The binder covers a surface of a Streptococcus DNA-binding protein made largely of loops, including a stretch rich in tryptophan and phenylalanine. It starts with its first helix resting against this stretch and its first strand running alongside. All structures and binding effects here are computed rather than measured, and they may be mistaken.

Target sequence: MSRYFSKRFLFVYNKHKKRMDNMYQVIKMYGDWEPWWFIEGWQNDIVDEKEFDQWDEALAFYKQEWQHMKDDFPSYHSQKNLLATFWRTTDKRWCEDCGDDLQQFHSILLLKDRDIIPSDQYVIAFEQRNDTPAAPYMCKLNF

Starting binder: NLQKKLQEFKYRLRMYLRMKSSNFSFLRIIMRKPSDPNTIRFIAEAKVGDKYYVLDIELDIENGVVKMEEKEFDSYEEAEEYFEELLEELEEEQ

The predicted pose of the binder on its target:
Amino acid sequence: MSRYFSKRFLFVYNKHKKRMDNMYQVIKMYGDWEPWWFIEGWQNDIVDEKEFDQWDEALAFYKQEWQHMKDDFPSYHSQKNLLATFWRTTDKRWCEDCGDDLQQFHSILLLKDRDIIPSDQYVIAFEQRNDTPAAPYMCKLNF
Amino acid sequence: NLQKKLQEFKYRLRMYLRMKSSNFSFLRIIMRKPSDPNTIRFIAEAKVGDKYYVLDIELDIENGVVKMEEKEFDSYEEAEEYFEELLEELEEEQ
């Protein structure tokens, strides 16, 4: 069984080196960021976490909760890597620092050893969305 | 006012990718602060139309965006391999 050192991009340099425990986490998040944004402090948006030592149990739980969220929210974007987000356009939070209302996202993730699952565990059936990428009304970026 | 700068960056990056294709999605974006406190590094992986992109971006917090390196790949696997090389480089910088 190979180690996933190269896929530990959420890993702080000296904490999770050479992990081999194969634990799975089904995580729910609520906040300003979709689940594929792993910005500093992203764990502060975690509102629920369950841990499993068996893939089949983690996946079954993820499927159940994913379906409940899909039934409850009008908008969603779900990816085959088992990161998914759900929202209502009316669910916004005033951000005093930003001077703006921020869209709030309800997300569910299935992680392996707190990293995105390896590509051989992706589930194509979860690759779906009912939104279109927002067309920002701004001028071009200065990259 | 870091939160505002991050939200502005998110918006600007979406616009950048949207200009390439109306059909895009972020796969993952990793944020790291190098030892310079005025700089943030983002490594982003995105599907844009039929292609995959890996973006290596340095954001100067005071003046916005300073540098971006972009690589385009035909397949997810190629993009993933390159993304992992960059991530390993970031981990070694610590």
């Amino acid at each position: 069984m190979s180690r996933y050192f190269s896929k530990r991009f959420l890993f702080v340099y000296n904490k999770h080196k050479k992990r081999m425990d194969n634990m799975y986490q089904v995580i729910k998040m609520y906040g300003d960021w979709e689940p594929w944004w792993f910005i500093e402090g992203w764990q502060n948006d975690i509102v629920d976490e369950k841990e499993f030592d068996q893939w089949d149990e983690a996946l079954a739980f993820y499927k159940q909760e994913w379906q409940h969220m899909k039934d409850d929210f009008p908008s969603y974007h779900s990816q085959k890597n088992l990161l998914a987000t759900f929202w209502r356009t009316t669910d916004k939070r005033w951000c005093e620092d930003c001077g703006d209302d921020l869209q709030q996202f309800h997300s569910i993730l299935l992680l392996k050893d707190r990293d995105i699952i390896p590509s051989d565990q992706y589930v194509i059936a979860f690759e779906q969305r009912n939104d279109t990428p927002a067309a920002p009304y701004m001028c071009k970026l200065n990259f | 006012n870091l939160q505002k700068k991050l939200q502005e960056f998110k918006y600007r990056l979406r616009m950048y990718l949207r200009m390439k294709s109306s059909n895009f999605s972020f796969l993952r974006i990793i944020m790291r602060k190098p030892s310079d406190p005025n700089t943030i590094r983002f490594i982003a992986e995105a599907k844009v139309g039929d292609k995959y992109y890996v973006l290596d971006i340095e954001l100067d917090i005071e003046n916005g965006v300073v540098k971006m390196e972009e690589k385009e790949f035909d397949s997810y696997e190629e993009a993933e391999e390159y993304f992992e090389e960059l991530l390993e480089e970031l981990e070694e910088e610590q």

Each round makes edits to the binder and compares the result with the parent sequence, meaning the best design up to that point.

What happens in round 1, with Arg32→Met + Ile57→Val?

Prediction: The variant underperforms by a wide margin in silico and is dropped. Binder Arg32, on the first strand, only grazes target Phe11, and Met32 makes no lasting contact. Position 57, on the third strand, engages the target in neither form. The binder adopts a different pose, which these small contact changes do not explain.

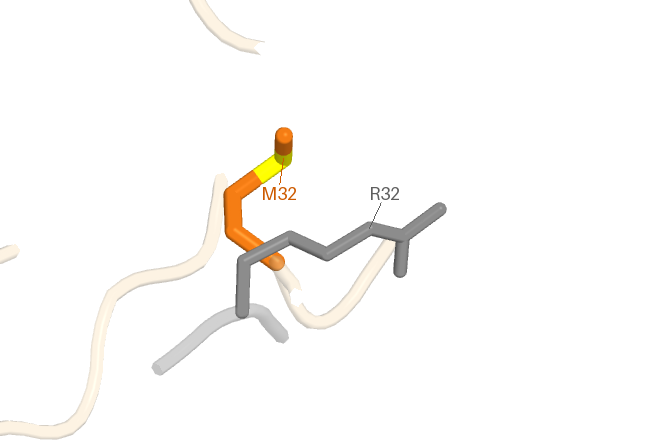
Arg32→Met, with the old binder laid onto the new pose, the old side chain gray and the new one orange; target residues, blue in these close-ups, are too distant to appear here. The close-ups each come from a single predicted structure, whose polar contacts are dashed; some don't hold up in repeat predictions, and the text doesn't count them.

How does Arg12→Gln + Phe26→Ile + Glu77→Asp fare in round 2?

Prediction: Predicted binding is stronger, and this becomes the parent sequence. On the first strand, Ile26 keeps the phenylalanine's contacts with target Trp36 and Trp37, and its backbone gains a hydrogen bond to target Gln79. Gln12 gives up the arginine's contact with target Leu141, binder Ile29 no longer leans on target Trp36, and position 77 stays uninvolved. The smaller, strand-favoring isoleucine may seat the strand better, though its effect is not isolated.

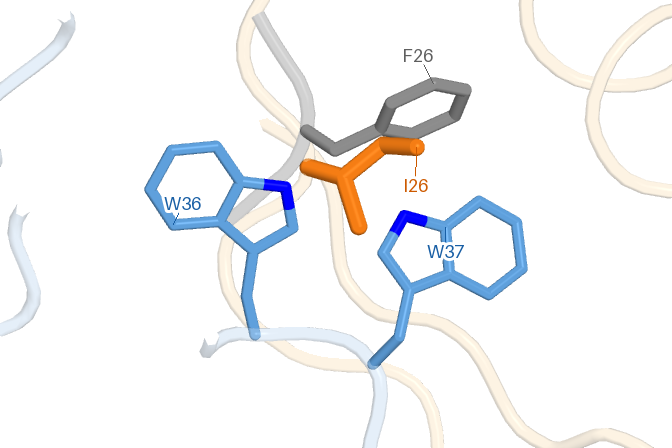
Phe26→Ile beside target Trp36 and Trp37.

What does round 3 bring with Gln7→Phe + Ser25→Glu?

Prediction: The predicted effect is negative, so the parent sequence stays. On the first helix, Phe7 keeps the contacts with target Trp33, Cys98 and Leu102 and adds Asp32. Glu25 trades the serine's hydrogen bond to target Arg129 for bonds to His77 and Gln79, but sits near the like charge of target Glu127. Binder Lys10 and Phe24 also lose hydrogen bonds, to target Asp32 and Arg129 respectively. Repulsion and lost bonds may outweigh the additions.

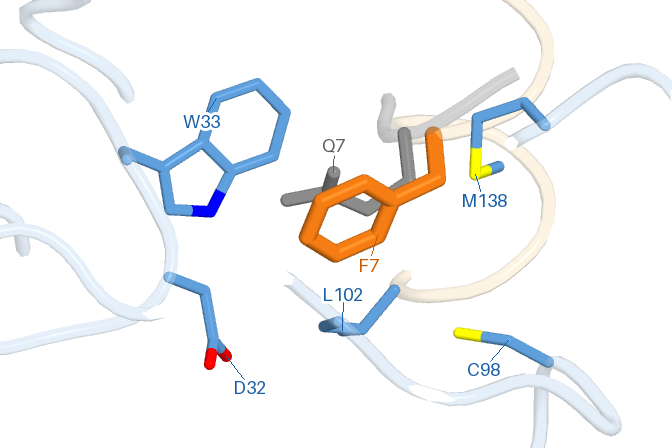
Gln7→Phe among target Asp32, Trp33, Cys98 and Leu102.

What comes of Leu6→Tyr + Gln12→Tyr in round 4?

Prediction: Predicted affinity is much lower, and the edits are discarded. Both lie on the first helix, where Leu6 rests against target Trp33 and Gln12 has no regular partner. The variant cannot be placed reliably on the target. A bulky tyrosine might crowd Trp33, but either edit could be responsible.

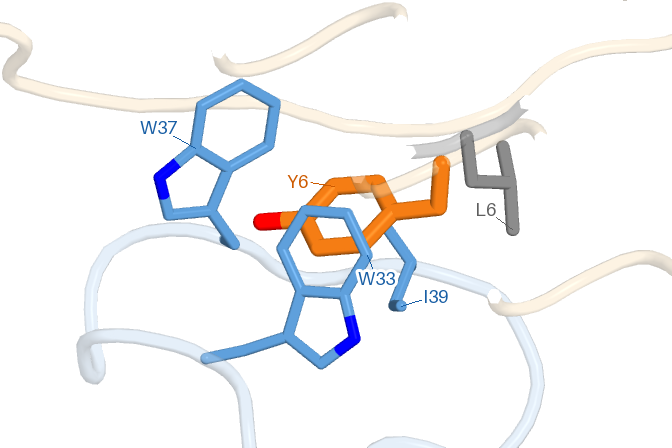
Leu6→Tyr near target Trp33, Trp37 and Ile39, with the variant laid onto the earlier pose.

Round 5 tries Tyr11→Phe + Arg28→Ala + Ile29→Leu. What follows?

Prediction: Predicted binding is far weaker, and the parent sequence is kept. Binder Tyr11 has no stable contact, while Arg28 lies against target Ile116. Ile29 touches target Trp37 and pairs its backbone with Trp36 and Phe38. The variant has no dependable pose. Alanine shortens the reach toward Ile116 and leucine favors strands less than isoleucine does, so both could loosen this edge.

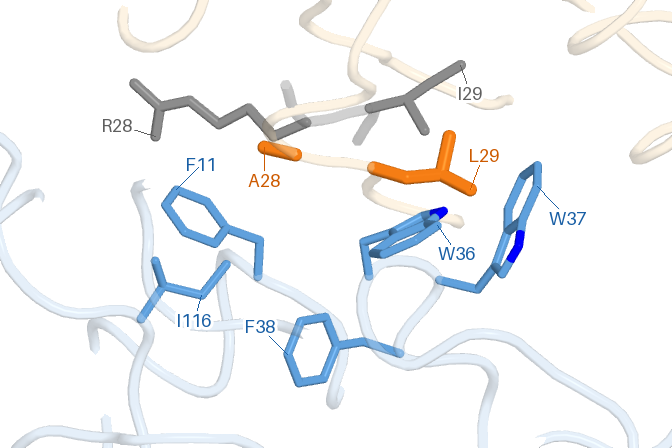
Ile29→Leu and Arg28→Ala with target Trp36, Trp37, Phe38 and Ile116.

How does the design respond to Lys4→Pro + Lys10→Tyr in round 6?

Prediction: The predicted effect is strongly negative, and neither edit is kept. Binder Lys4 touches target Cys98. Lys10 lies along target Trp33 and Trp37, forms a salt bridge with Glu34 and donates a hydrogen bond to the backbone of Asp32. No convincing complex emerges for the variant. Tyrosine cannot supply that positive charge, and proline may distort the first helix.

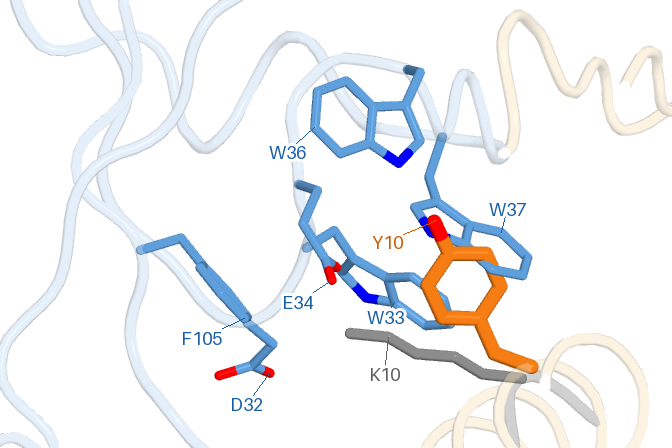
Lys10→Tyr near target Asp32, Trp33, Glu34 and Trp37, with the variant laid onto the earlier pose.

What is the effect of Asn1→Ser + Phe24→Tyr in round 7?

Prediction: Predicted affinity is about the same, so the parent sequence stands. At the binder's tip, Ser1 still touches target Asp97 but lacks the asparagine's hydrogen bond. Tyr24 preserves the bond from its backbone to target Arg129 and adds contact with Pro133, as the pose shifts. The loss and gain may cancel, or both may matter little.

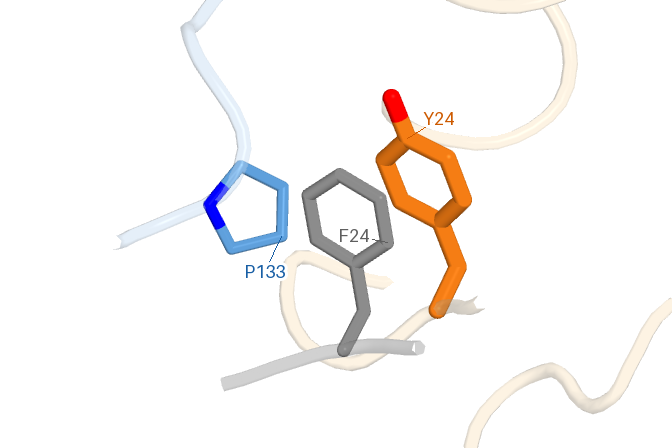
Phe24→Tyr next to target Pro133.

Where does Lys10→Trp + Tyr11→Ile lead in round 8?

Prediction: This pair badly underperforms in silico and is set aside. Its pose is too uncertain to read contacts from. Since binder Tyr11 has no fixed partner, suspicion falls on the loss of Lys10, as in round 6. An aromatic ring may seem suited to the target's tryptophans, but lysine offers both a greasy stem for them and a charged tip for target Glu34.

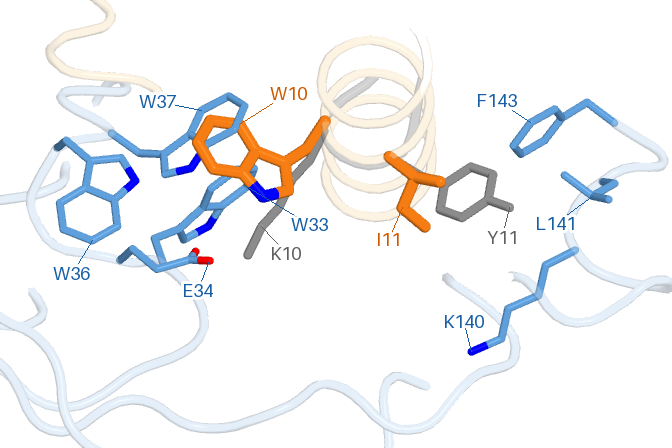
Lys10→Trp and Tyr11→Ile near target Trp33, Glu34, Trp37 and Leu141, with the variant laid onto the earlier pose.

What about Ile26→Ala + Arg28→Ala in round 9?

Prediction: Predicted binding is much weaker, leaving the parent sequence in place. The edits trim away the side chains that meet target Trp36, Trp37 and Ile116, and the variant finds no trustworthy placement. The first strand probably needs side-chain bulk here as well as backbone bonds.

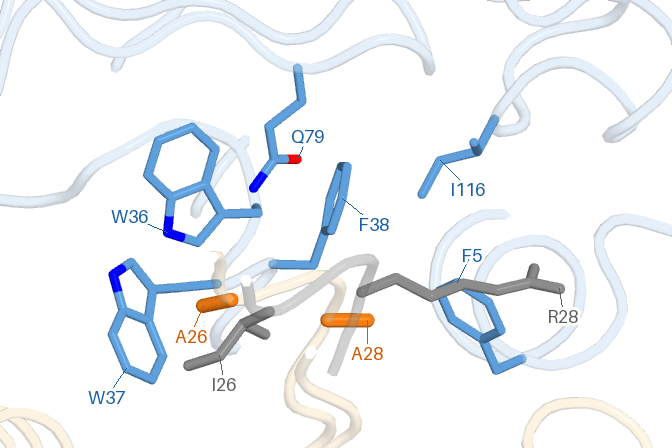
Ile26→Ala and Arg28→Ala with target Trp36, Trp37, Gln79 and Ile116.

How does round 10 turn out with Gln7→Ala + Tyr11→Phe + Met15→Tyr?

Prediction: Predicted affinity is lower, and these first-helix edits are dropped. Ala7 only brushes target Cys98, losing the glutamine's contacts with Trp33 and Leu102. Phe11 gains contact with target Tyr137 and Leu141, and Tyr15 meets target Pro136 as methionine did. The gain at position 11 may not make up for the gap left beside Trp33.

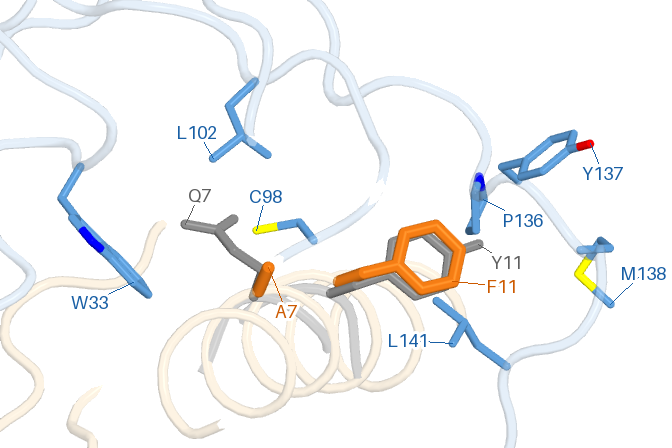
Gln7→Ala and Tyr11→Phe near target Trp33, Cys98, Leu102, Tyr137 and Leu141.

What does Met19→Asn + Met31→Gln do in round 11?

Prediction: The variant outperforms in silico and takes over as the parent sequence. Gln31 keeps the backbone pairing with target Phe38 and the contacts with Ile39 and Glu40, while adding hydrogen bonds to both the backbone and side chain of Glu40. Binder Phe42 now meets target Ile39, although binder Lys33 loses its salt bridge to Glu40. Position 19 makes no persistent contact either way, so the likelier cause is glutamine's amide, which can bond where methionine cannot.

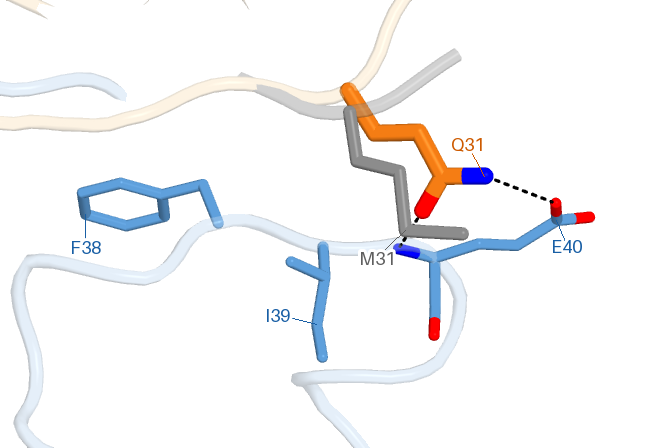
Met31→Gln alongside target Phe38, Ile39 and Glu40.

Round 12 introduces Ser25→Val + Glu80→Asp. What is the result?

Prediction: The predicted effect is negative, and the edits are not carried forward. Val25 lacks the hydroxyl that bonded to target Arg129 and only skims His77, Gln79 and Arg129. On the second helix, position 80 exchanges a faint contact with target Tyr122 for one with Ser119. As in round 3, binder Lys10 and Phe24 lose their hydrogen bonds, and here Phe24 also leaves target Pro133. Serine may simply fit this polar spot better.

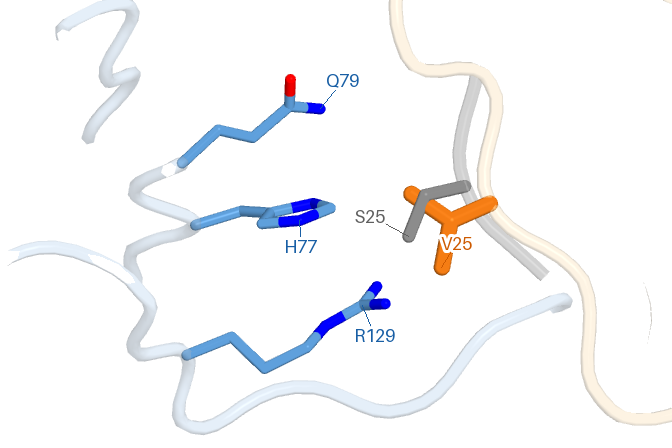
Ser25→Val facing target His77, Gln79 and Arg129.

What follows from Ile29→Asn + Ile30→Ser + Gln31→Ile in round 13?

Prediction: Predicted affinity is far lower, so the parent sequence remains. These edits rewrite the segment paired with target Trp36 and Phe38, and no credible pose results. Asn29 takes a hydrophobic partner from target Trp37, Ser30 replaces a residue lightly touching Phe38, and Ile31 has no amide for Glu40. Asparagine and serine are also poorer strand formers than isoleucine, which may undermine the pairing.

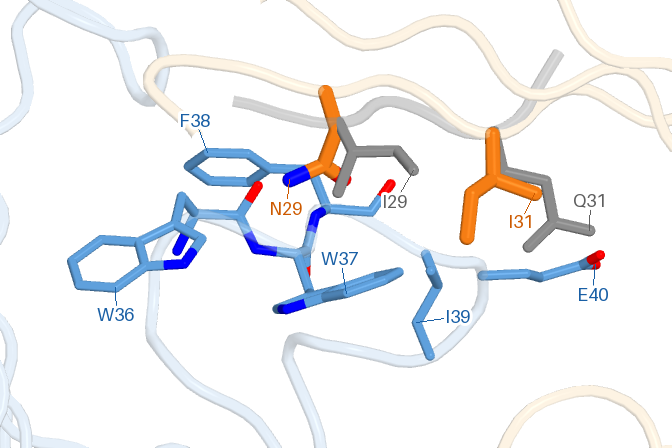
Ile29→Asn and Gln31→Ile along target Trp36 to Glu40, with the variant laid onto the earlier pose.

How does Ser25→Gln + Ile29→Lys + Glu91→Val perform in round 14?

Prediction: It underperforms severely in silico and is abandoned. Its position on the target is unresolved. Binder Glu91 has no consistent contact, but the other edits remove the serine bonded to target Arg129 and put a charge where isoleucine meets target Trp37. Leucine, asparagine and lysine at position 29 all accompany large predicted losses, suggesting that isoleucine's branched shape matters, although each comes with other edits.

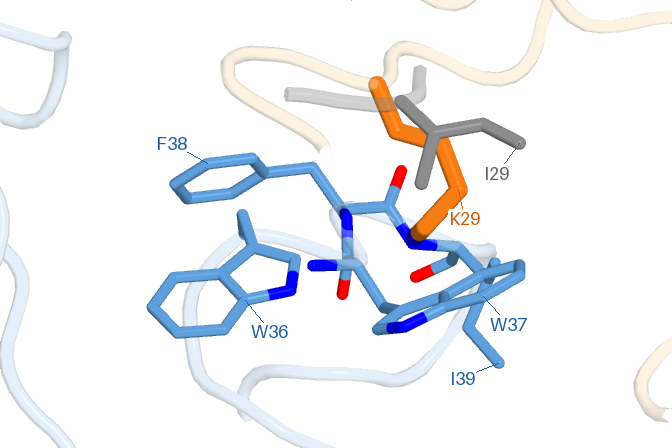
Ile29→Lys beside target Trp36, Trp37, Phe38 and Ile39, with the variant laid onto the earlier pose.

What happens with Lys4→Gln + Glu91→Gln in round 15?

Prediction: Predicted binding is essentially unchanged, and the parent sequence is retained. Gln4 touches target Cys98 just as lysine does, and position 91 on the second helix still has no partner. Position 4 apparently needs no positive charge.

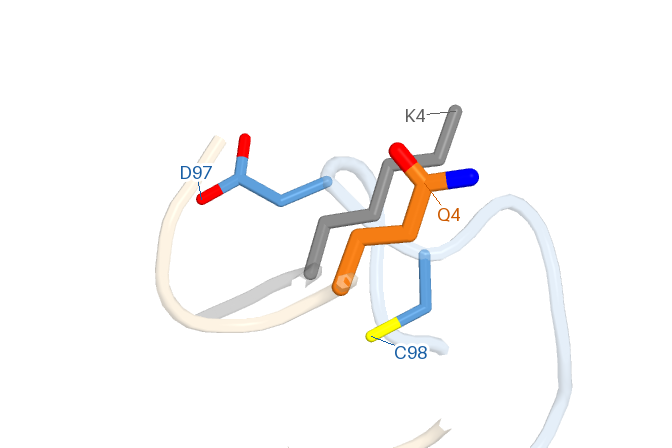
Lys4→Gln near target Asp97 and Cys98.

What does round 16 yield with Arg28→Gln + Tyr76→Leu?

Prediction: The predicted effect is positive, making this the new parent sequence. Gln28 stays against target Ile116 and gains a hydrogen bond to target Arg8, which an arginine would tend to repel. Leu76 still touches target Tyr122 but loses the hydrogen bond to it. The pose shifts, and binder Glu80 now bonds to Tyr122, while the backbone of binder Leu27 bonds to target Asn81. Binder Gln7 leaves target Cys98, and binder Lys10 and Ser25 lose their bonds to target Asp32 and Arg129, so those bonds seem dispensable in this pose. The two edits' contributions cannot be separated.

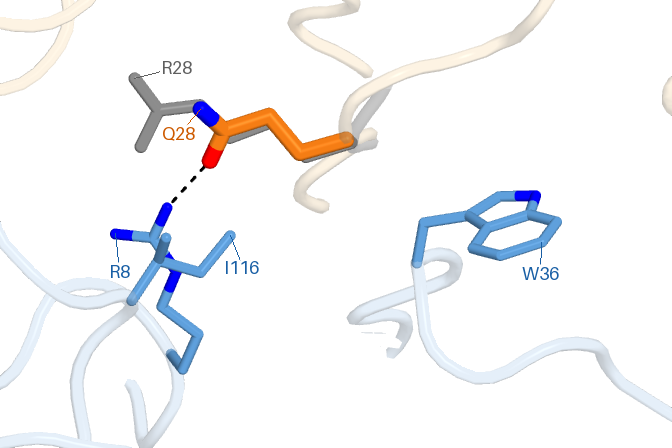
Arg28→Gln with target Arg8, Trp36 and Ile116.

The best design carries the edits of rounds 2, 11 and 16. It has a confidently modelled interface and far outperforms the starting binder in silico.

Final binder: NLQKKLQEFKYQLRMYLRNKSSNFSILQIIQRKPSDPNTIRFIAEAKVGDKYYVLDIELDIENGVVKMEEKEFDSLDEAEEYFEELLEELEEEQ

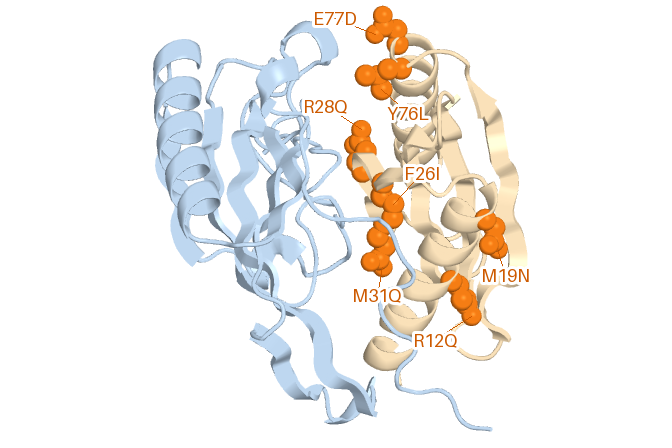
The whole final complex, with the target pale blue, the binder pale orange and side chains that differ from the start as orange spheres.

So what does this target want from a binder? The predictions favor a strand that pairs with the backbone of target Trp36 and Phe38 through binder positions 29 and 31. Along it they favor branched hydrophobic side chains, Ile26 and Ile29, against target Trp36 and Trp37. Neutral amides suit positions 28 and 31, reaching target Arg8 and Glu40, and a small serine is preferred at 25. On the first helix, they favor Leu6 and Gln7 against target Trp33, with Lys10 lying across the tryptophans and pairing with target Glu34. On the second helix, Leu76 and Glu80 meet target Tyr122.

Binder positions 1, 4 and 24 appear to tolerate conservative changes. The predictions discourage aromatic rings at 6, 7 or 10, proline at 4, alanine at 7, 26 or 28, and replacing Ser25, Ile29 or Arg32, the last of which bonds to the backbone of target Lys7 in the final model. Because every round combines edits, each of these preferences remains an inference.